The surface we are looking at is a short stretch of strand flanked by loops, on a DUF6292 domain-containing protein from Pseudonocardiaceae. The strand offers leucines and exposed backbone, while the loops present a phenylalanine, a pair of cysteines and several charged side chains.

Here is the target: MELEQHEPTARGLRRYVRLVREAMGLSGDSSCVQLEPPVNAYLALEGRLSSFPALDVALTWDEENGWALAVEARCCDELLVLSYLDTDVLPPPRSVALFATSMLEGHVSRHPDPPRFRTAGSPDELPRLLAGYA

And here is our starting design, a helical minibinder of 91 residues: SARERVERQAEGLRPETRAKFLEALDREPDLTPLETLIILAFAYMADDDAEQGRRYLEEARPQMSPEIYEALRRQIEPIIAELERERRRRQ

Co-folded model of the target and the binder:
């Protein structure tokens, strides 16, 4: 079942991203959820990395690779991913916040490769887990 | 000037990519020299010029922590690895 076509799953994703946003102490304007496969989300952070003081920092999520921390390279409409949170496609919101805070404090994690947790559309537990957040 | 030097470094980009790169410089006047090199390296990667992309990433390398350098290198690594495999095959 496509995540886009299952309303409790879609509502669950929006609430999950909101809980991550709230765990980071960020305003409602900072997040976006996209339900076209591969399903993804974006969360603009207010901090900066010391190495890139002029570039915006973001958390991104997608259903295949989970969360990542990136800087924005706007010339190419690209996010330059610095590290993935490679433990779980859907970790608790506080775990995501700790990952992001650690990166912003200069503790760059060493997981630059996408974890490839799943393929979009796969029959697995993700839709049910997201629906539990609804 | 610093801007003129960066414009010369960008002359190898395709016209569309070069225009986007210069627009990004105009939007972000506070870019550091390190940030400019990183953006330039990835502009060349967008043009499929991995050799120039790697060259500018390597120029930036002394100004980065090893962790950040490795993260950025890994984004261009598939292209670099293919070029290295071709070289070894031809030897």
């Amino acid at each position: 079942m496509e995540l886009e076509q299952h309303e409790p799953t879609a509502r669950g994703l929006r609430r999950y991203v909101r809980l991550v946003r709230e765990a980071m102490g960020l305003s409602g304007d900072s997040s976006c959820v996209q339900l076209e496969p591969p399903v993804n989300a974006y969360l603009a952070l207010e901090g900066r990395l010391s190495s890139f003081p002029a570039l915006d920092v973001a958390l991104t999520w997608d259903e295949e690779n989970g969360w990542a921390l990136a800087v924005e390279a706007r010339c190419c409409d690209e996010l330059l991913v610095l590290s993935y949170l490679d433990t779980d496609v859907l970790p608790p919101p506080r775990s995501v916040a700790l990952f992001a805070t650690s990166m912003l404090e200069g503790h760059v994690s060493r997981h630059p490769d996408p974890p490839r947790f799943r393929t979009a559309g796969s029959p697995d537990e993700l839709p049910r887990l997201l629906a539990g957040y609804a | 000037s610093a801007r003129e030097r960066v414009e010369r470094q960008a002359e190898g980009l395709r016209p569309e990519t070069r225009a986007k790169f210069l627009e990004a410089l105009d939007r972000e006047p506070d870019l550091t020299p390190l940030e400019t090199l990183i953006i330039l390296a990835f502009a060349y990667m967008a043009d499929d010029d991995a050799e120039q992309g790697r060259r500018y990433l390597e120029e930036a390398r002394p100004q980065m922590s090893p962790e950040i350098y490795e993260a950025l290198r890994r984004q261009i690594e598939p292209i670099i690895a293919e070029l290295e495999r071709e070289r070894r095959r031809r030897q």

The binder's third helix lies across the target's Phe52, Cys75 and Leu80, and its fifth helix runs from the strand to the target loop carrying Arg110 and Asp113. All structures and outcomes here are computed rather than measured, with each effect judged by comparing predicted interfaces.

## A71K

We begin with A71K, which ranks far worse than the start. Ala71, on the binder's fifth helix, rests against the target's Leu82, and with lysine there the binder can no longer be placed reliably. A long, charged side chain probably fits poorly in this close, nonpolar spot.

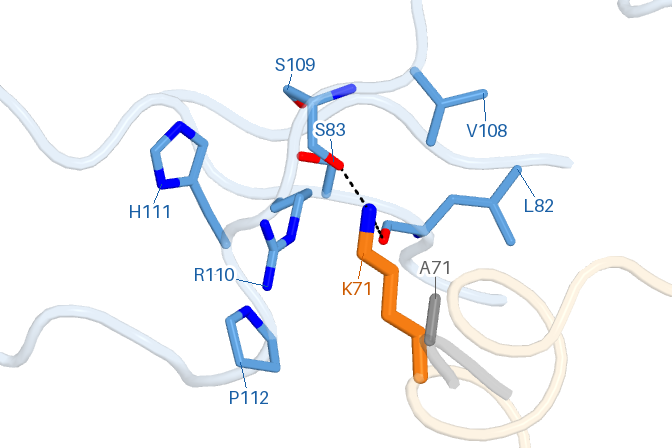
A71K is shown with the old side chain in gray, the new one in orange, and target residues including Leu82, Val108 and Arg110 in blue. Each close-up shows one of several predicted models, with close polar atoms joined by dashes; the description keeps to bonds found in a majority of the models.

## I38D

With I38D, on the third helix, the modelled interaction gets much weaker. The binder's Ile38 sits against the target's Phe52, whereas the aspartate variant has no convincing docked arrangement. The likely cost is trading a hydrophobic contact for a charge that prefers water.

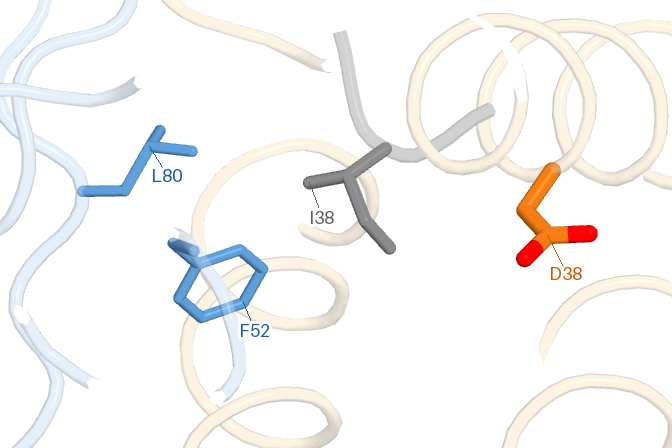
I38D is laid onto the earlier design's pose, beside the target's Phe52 and Leu80.

## R74N

R74N is predicted to bind worse. From the fifth helix, the binder's Arg74 leans on the target's Pro112 and forms a salt bridge with Asp113. Asparagine has neither that reach nor that charge, which may be why the binder's position becomes uncertain.

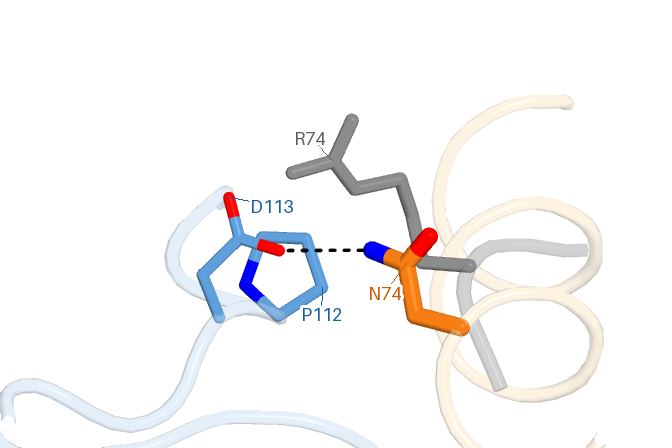
R74N appears with the target's Pro112 and Asp113.

## I68M

The replacement I68M underperforms in silico. Ile68, also on the fifth helix, touches both Phe52 and Val108 of the target, and methionine leaves the complex poorly defined. Both side chains are hydrophobic, so isoleucine's compact, branched shape seems to matter.

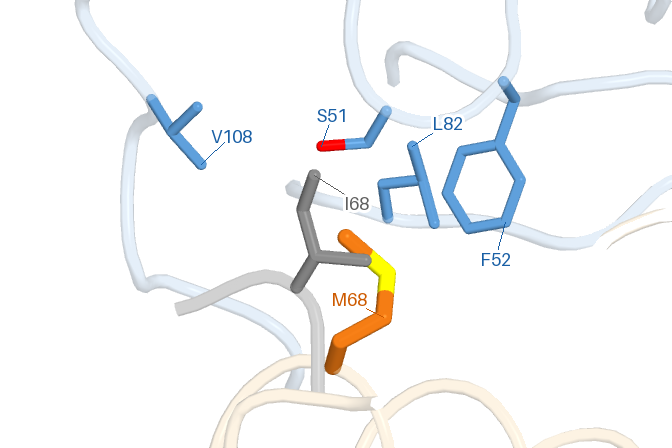
I68M is seen among the target's Ser51, Phe52, Leu82 and Val108.

## K20L

On the second helix, K20L ranks far worse. The binder's Lys20 lies against the target's Cys75, and with leucine no dependable placement emerges. Leucine could in principle cover a cysteine too, so that contact alone doesn't explain the loss.

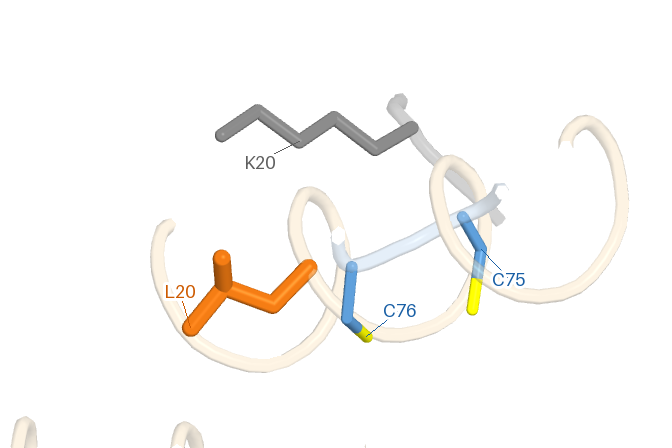
K20L is overlaid on the earlier design's pose, near the target's Cys75 and Cys76.

## Q75E

The modelled interaction weakens with Q75E. Gln75, on the fifth helix, contacts the target's Leu80 and hydrogen bonds to the backbone of Val81. The variant's docking is uncertain, plausibly because glutamate, though similar in shape, cannot donate a hydrogen bond as glutamine does.

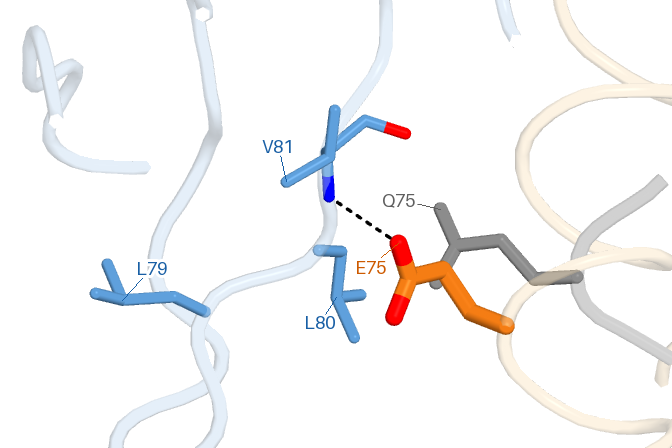
Q75E is shown beside the target's Leu79, Leu80 and Val81.

## E35D

E35D, on the third helix, ranks worse. The binder's Glu35 lies along the target loop from Phe52 to Leu55 and hydrogen bonds to the backbone of Ala54. With aspartate, the prediction settles on no clear arrangement. The charge is the same, so the shorter reach is the likely problem.

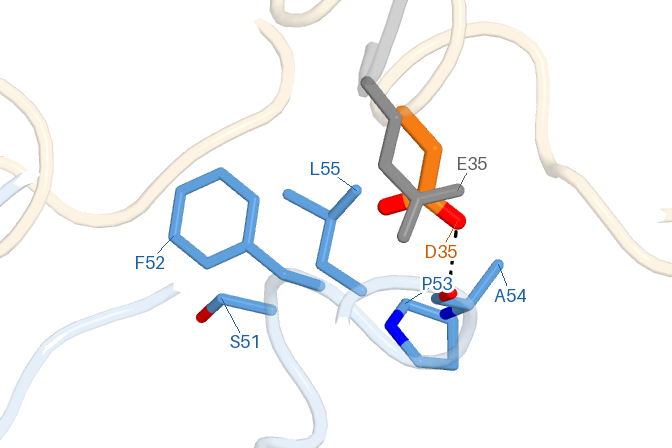
E35D appears with the target's residues Ser51 through Leu55.

## D30N

D30N leaves the ranking essentially unchanged. Asp30 sits in a binder loop and only grazes the target's Ala54, as does asparagine. The negative charge appears to contribute little here.

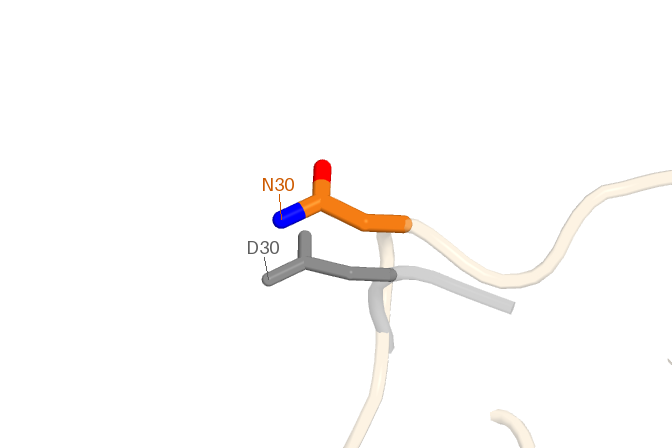
D30N is shown, with no target residue near enough to draw.

## D30L

At the same position, D30L is also predicted to bind about as well as the start. Leucine merely brushes the target's Ala54, so its hydrophobic surface presumably has little to cover. The starting design remains the best design so far.

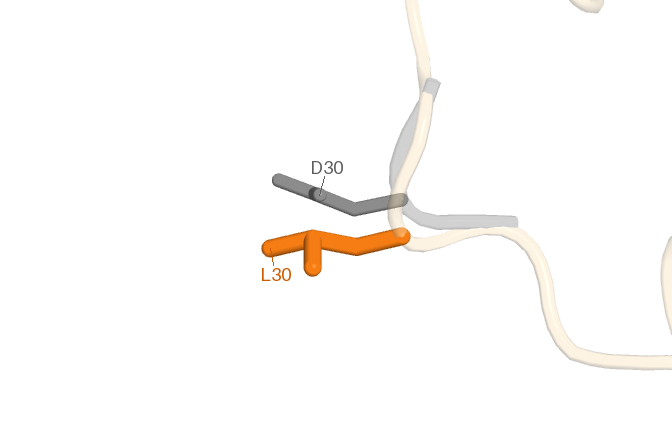
D30L is seen with no target residue in drawing range.

## I79R

I79R, on the fifth helix, outperforms the start in silico. Neither isoleucine nor arginine holds a consistent contact with the target at this stage, so the contacts don't account for the gain. We carry Arg79 forward in the best design so far.

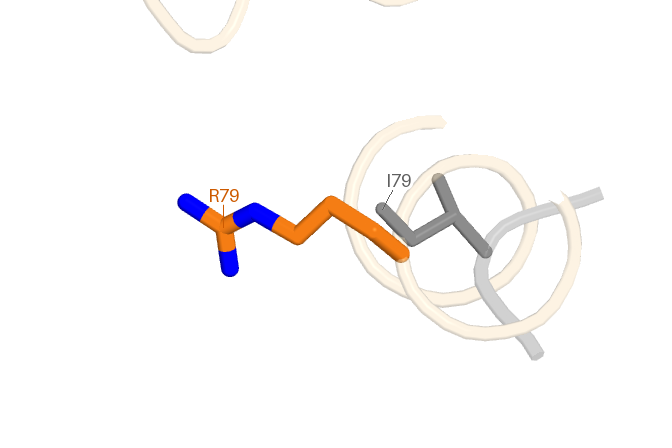
I79R appears without target residues, as none lies close enough.

## P78R

Adding P78R makes the modelled interaction much stronger. Pro78, on the fifth helix, has no lasting contact with the target. Arginine forms a salt bridge with the target's Asp113, hydrogen bonds to the backbone of Pro112 and rests on Pro114. A long, positive side chain seems well matched to this loop, and removing a proline may also steady the helix.

Contacts shift elsewhere too. The binder's Ile38, Ile39 and Phe42 pick up the target's Leu80, Leu55 and Glu78, respectively, while its Thr32 and Gln75 let go of the target's Pro53 and Leu80. P78R+I79R is now the best design so far and our basis for comparison.

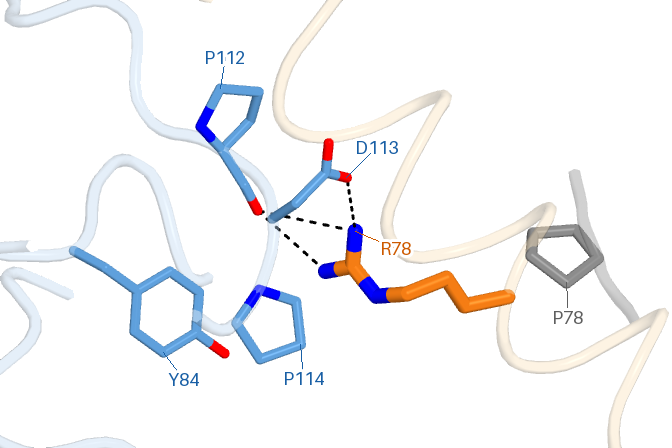
P78R is shown with the target's Tyr84, Pro112, Asp113 and Pro114.

## I39L

I39L ranks about level with that design. On the third helix, Ile39 touches the target's Leu55 and Cys75, and leucine keeps both and adds Ala73. Other contacts come and go, perhaps cancelling out, including a new salt bridge from the binder's Lys20 to the target's Asp77. We keep isoleucine.

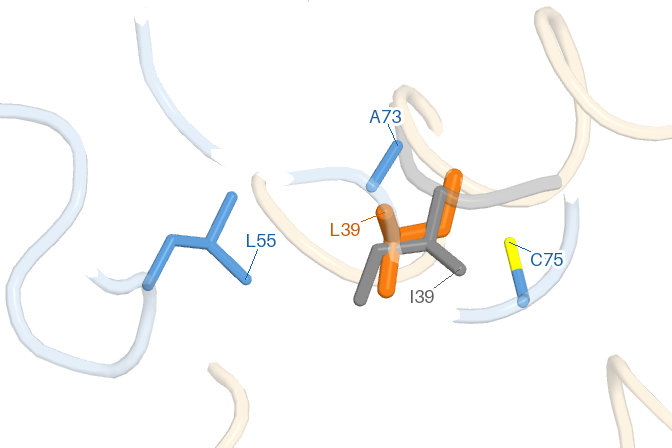
I39L is seen beside the target's Leu55, Ala73 and Cys75.

## R78Y

Predicted binding is worse with R78Y. Tyrosine still hydrogen bonds to the target's Asp113, but gives up arginine's salt bridge, its backbone bond to Pro112 and its contact with Pro114. Some packing elsewhere goes too. A large polar side chain apparently cannot stand in for arginine's charge and multiple hydrogen bond donors.

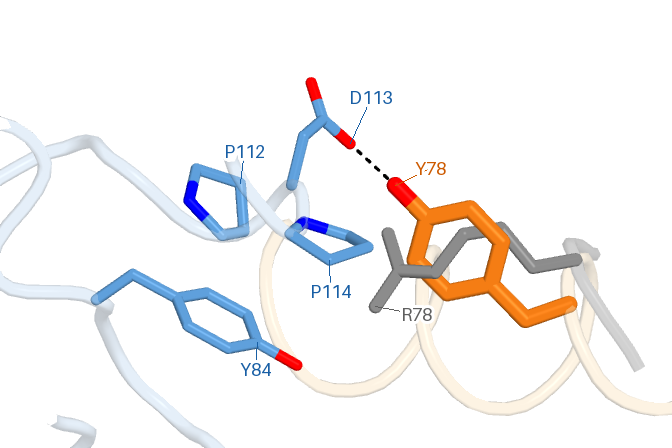
R78Y appears with the target's Tyr84, Pro112, Asp113 and Pro114.

## F42A

F42A makes little difference to the ranking. Phe42, on the third helix, meets the target's Glu78 and Leu80. Alanine retains only Leu80, which also exchanges a contact with the binder's Ile38 for one with Gln75. The ring seems dispensable, though it stays in the best design so far.

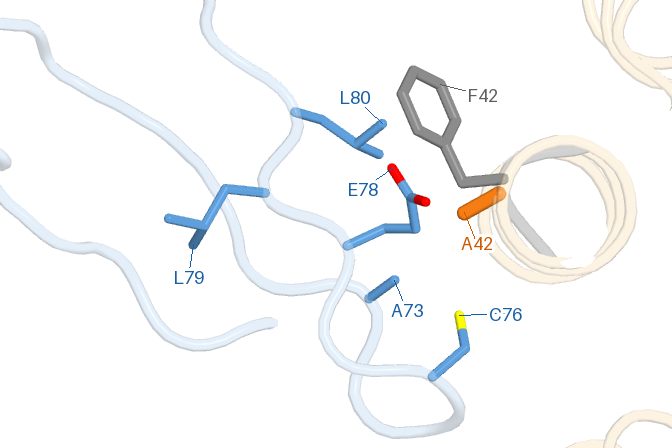
F42A is shown with target residues including Glu78, Leu79 and Leu80.

## Q75E with P78R+I79R

Q75E, now made alongside the two arginines, ranks far worse than the best design so far. Here the binder's Gln75 hydrogen bonds to the target's backbone at both Leu79 and Val81, and glutamate hardly reaches either. The binder's Phe21 and Ile38 also lose packing. Glutamate underperforms in both settings, which suggests that this strand needs the neutral amide.

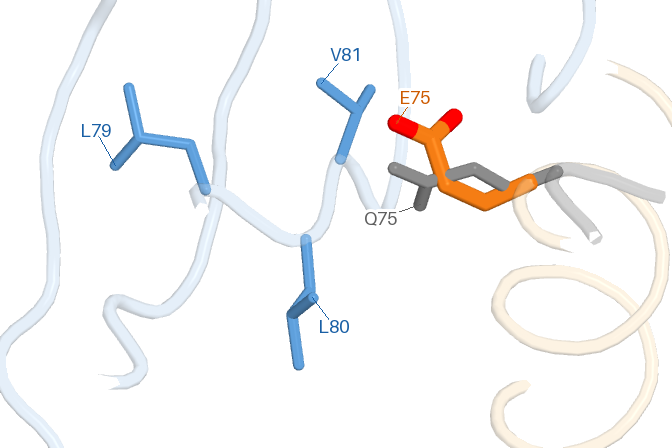
Q75E is seen next to the target's Leu79, Leu80 and Val81.

## E67M

With E67M, on the fifth helix, the modelled interaction gets weaker. The binder's Glu67 touches the target's Val108 and forms a salt bridge with Arg110. Methionine touches both but cannot pair with the charge. That probably explains the drop, together with some lost packing along the third helix.

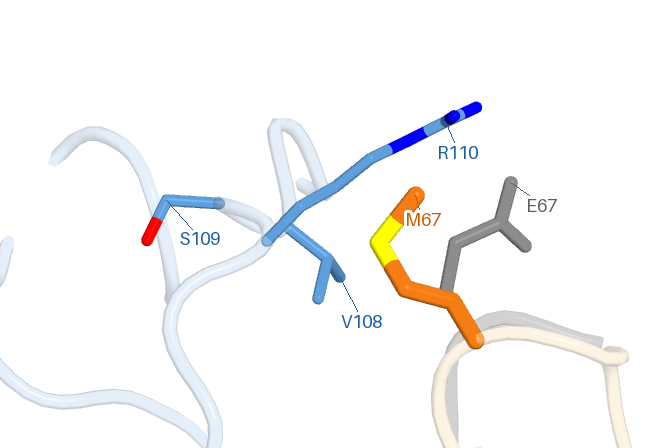
E67M appears with the target's Val108, Ser109 and Arg110.

## K20F

K20F underperforms in silico. Phenylalanine keeps lysine's contact with the target's Cys75, but the binder's Leu34, Ile38 and Ile39 lose contacts while its Thr32 and Gln75 regain theirs. Since leucine also fares badly here, lysine's charge or flexibility may matter more than hydrophobic bulk.

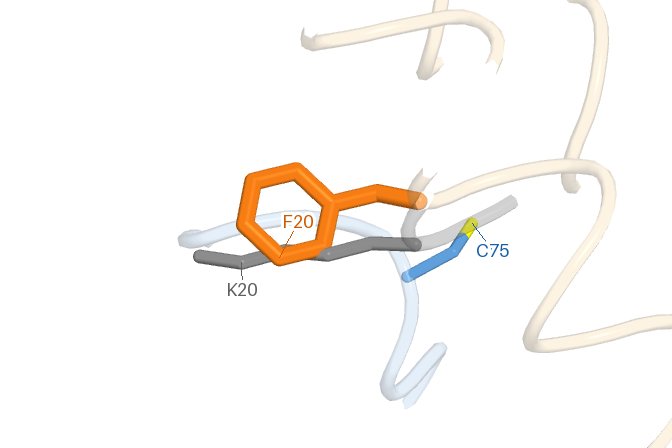
K20F is shown beside the target's Cys75.

## What the predictions favor

The best design overall carries P78R+I79R and is predicted to bind far better than the start, with a confidently modelled interface.

Its sequence is: SARERVERQAEGLRPETRAKFLEALDREPDLTPLETLIILAFAYMADDDAEQGRRYLEEARPQMSPEIYEALRRQIERRIAELERERRRRQ

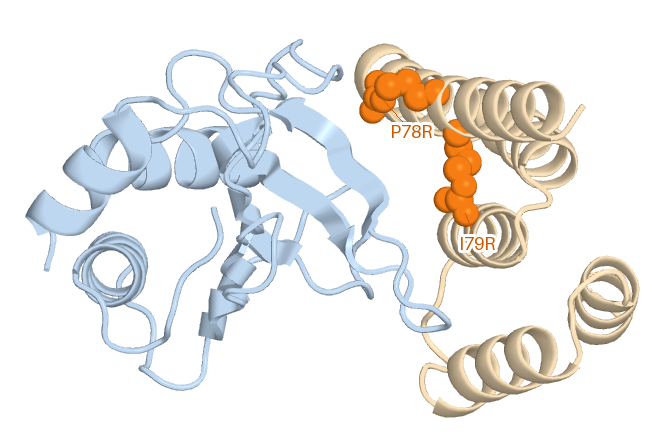
The whole final complex has the target in pale blue, the binder in pale orange, and the side chains that differ from the start as orange spheres.

So what does this target want? At the center, the predictions favor well-fitted nonpolar side chains: the binder's Ile38 and Ile68 against the target's Phe52, and a small Ala71 against its Leu82. They also favor precise partners for the target's backbone, with the binder's Glu35 reaching the loop at Ala54 and its Gln75 bonding to the strand.

Around that center, they favor long, complementary charges. The binder's Arg74 and Arg78 share the target's Asp113, Glu67 pairs with the target's Arg110, and in the final complex Arg79 pairs with the target's Glu78. Binder positions 30, 39 and 42 tolerate the replacements tried.

The predictions argue against putting charge at binder positions 38, 71 or 75, using methionine at 68, shortening Glu35, making Lys20 hydrophobic, or removing the charges that face the target's Arg110 and Asp113.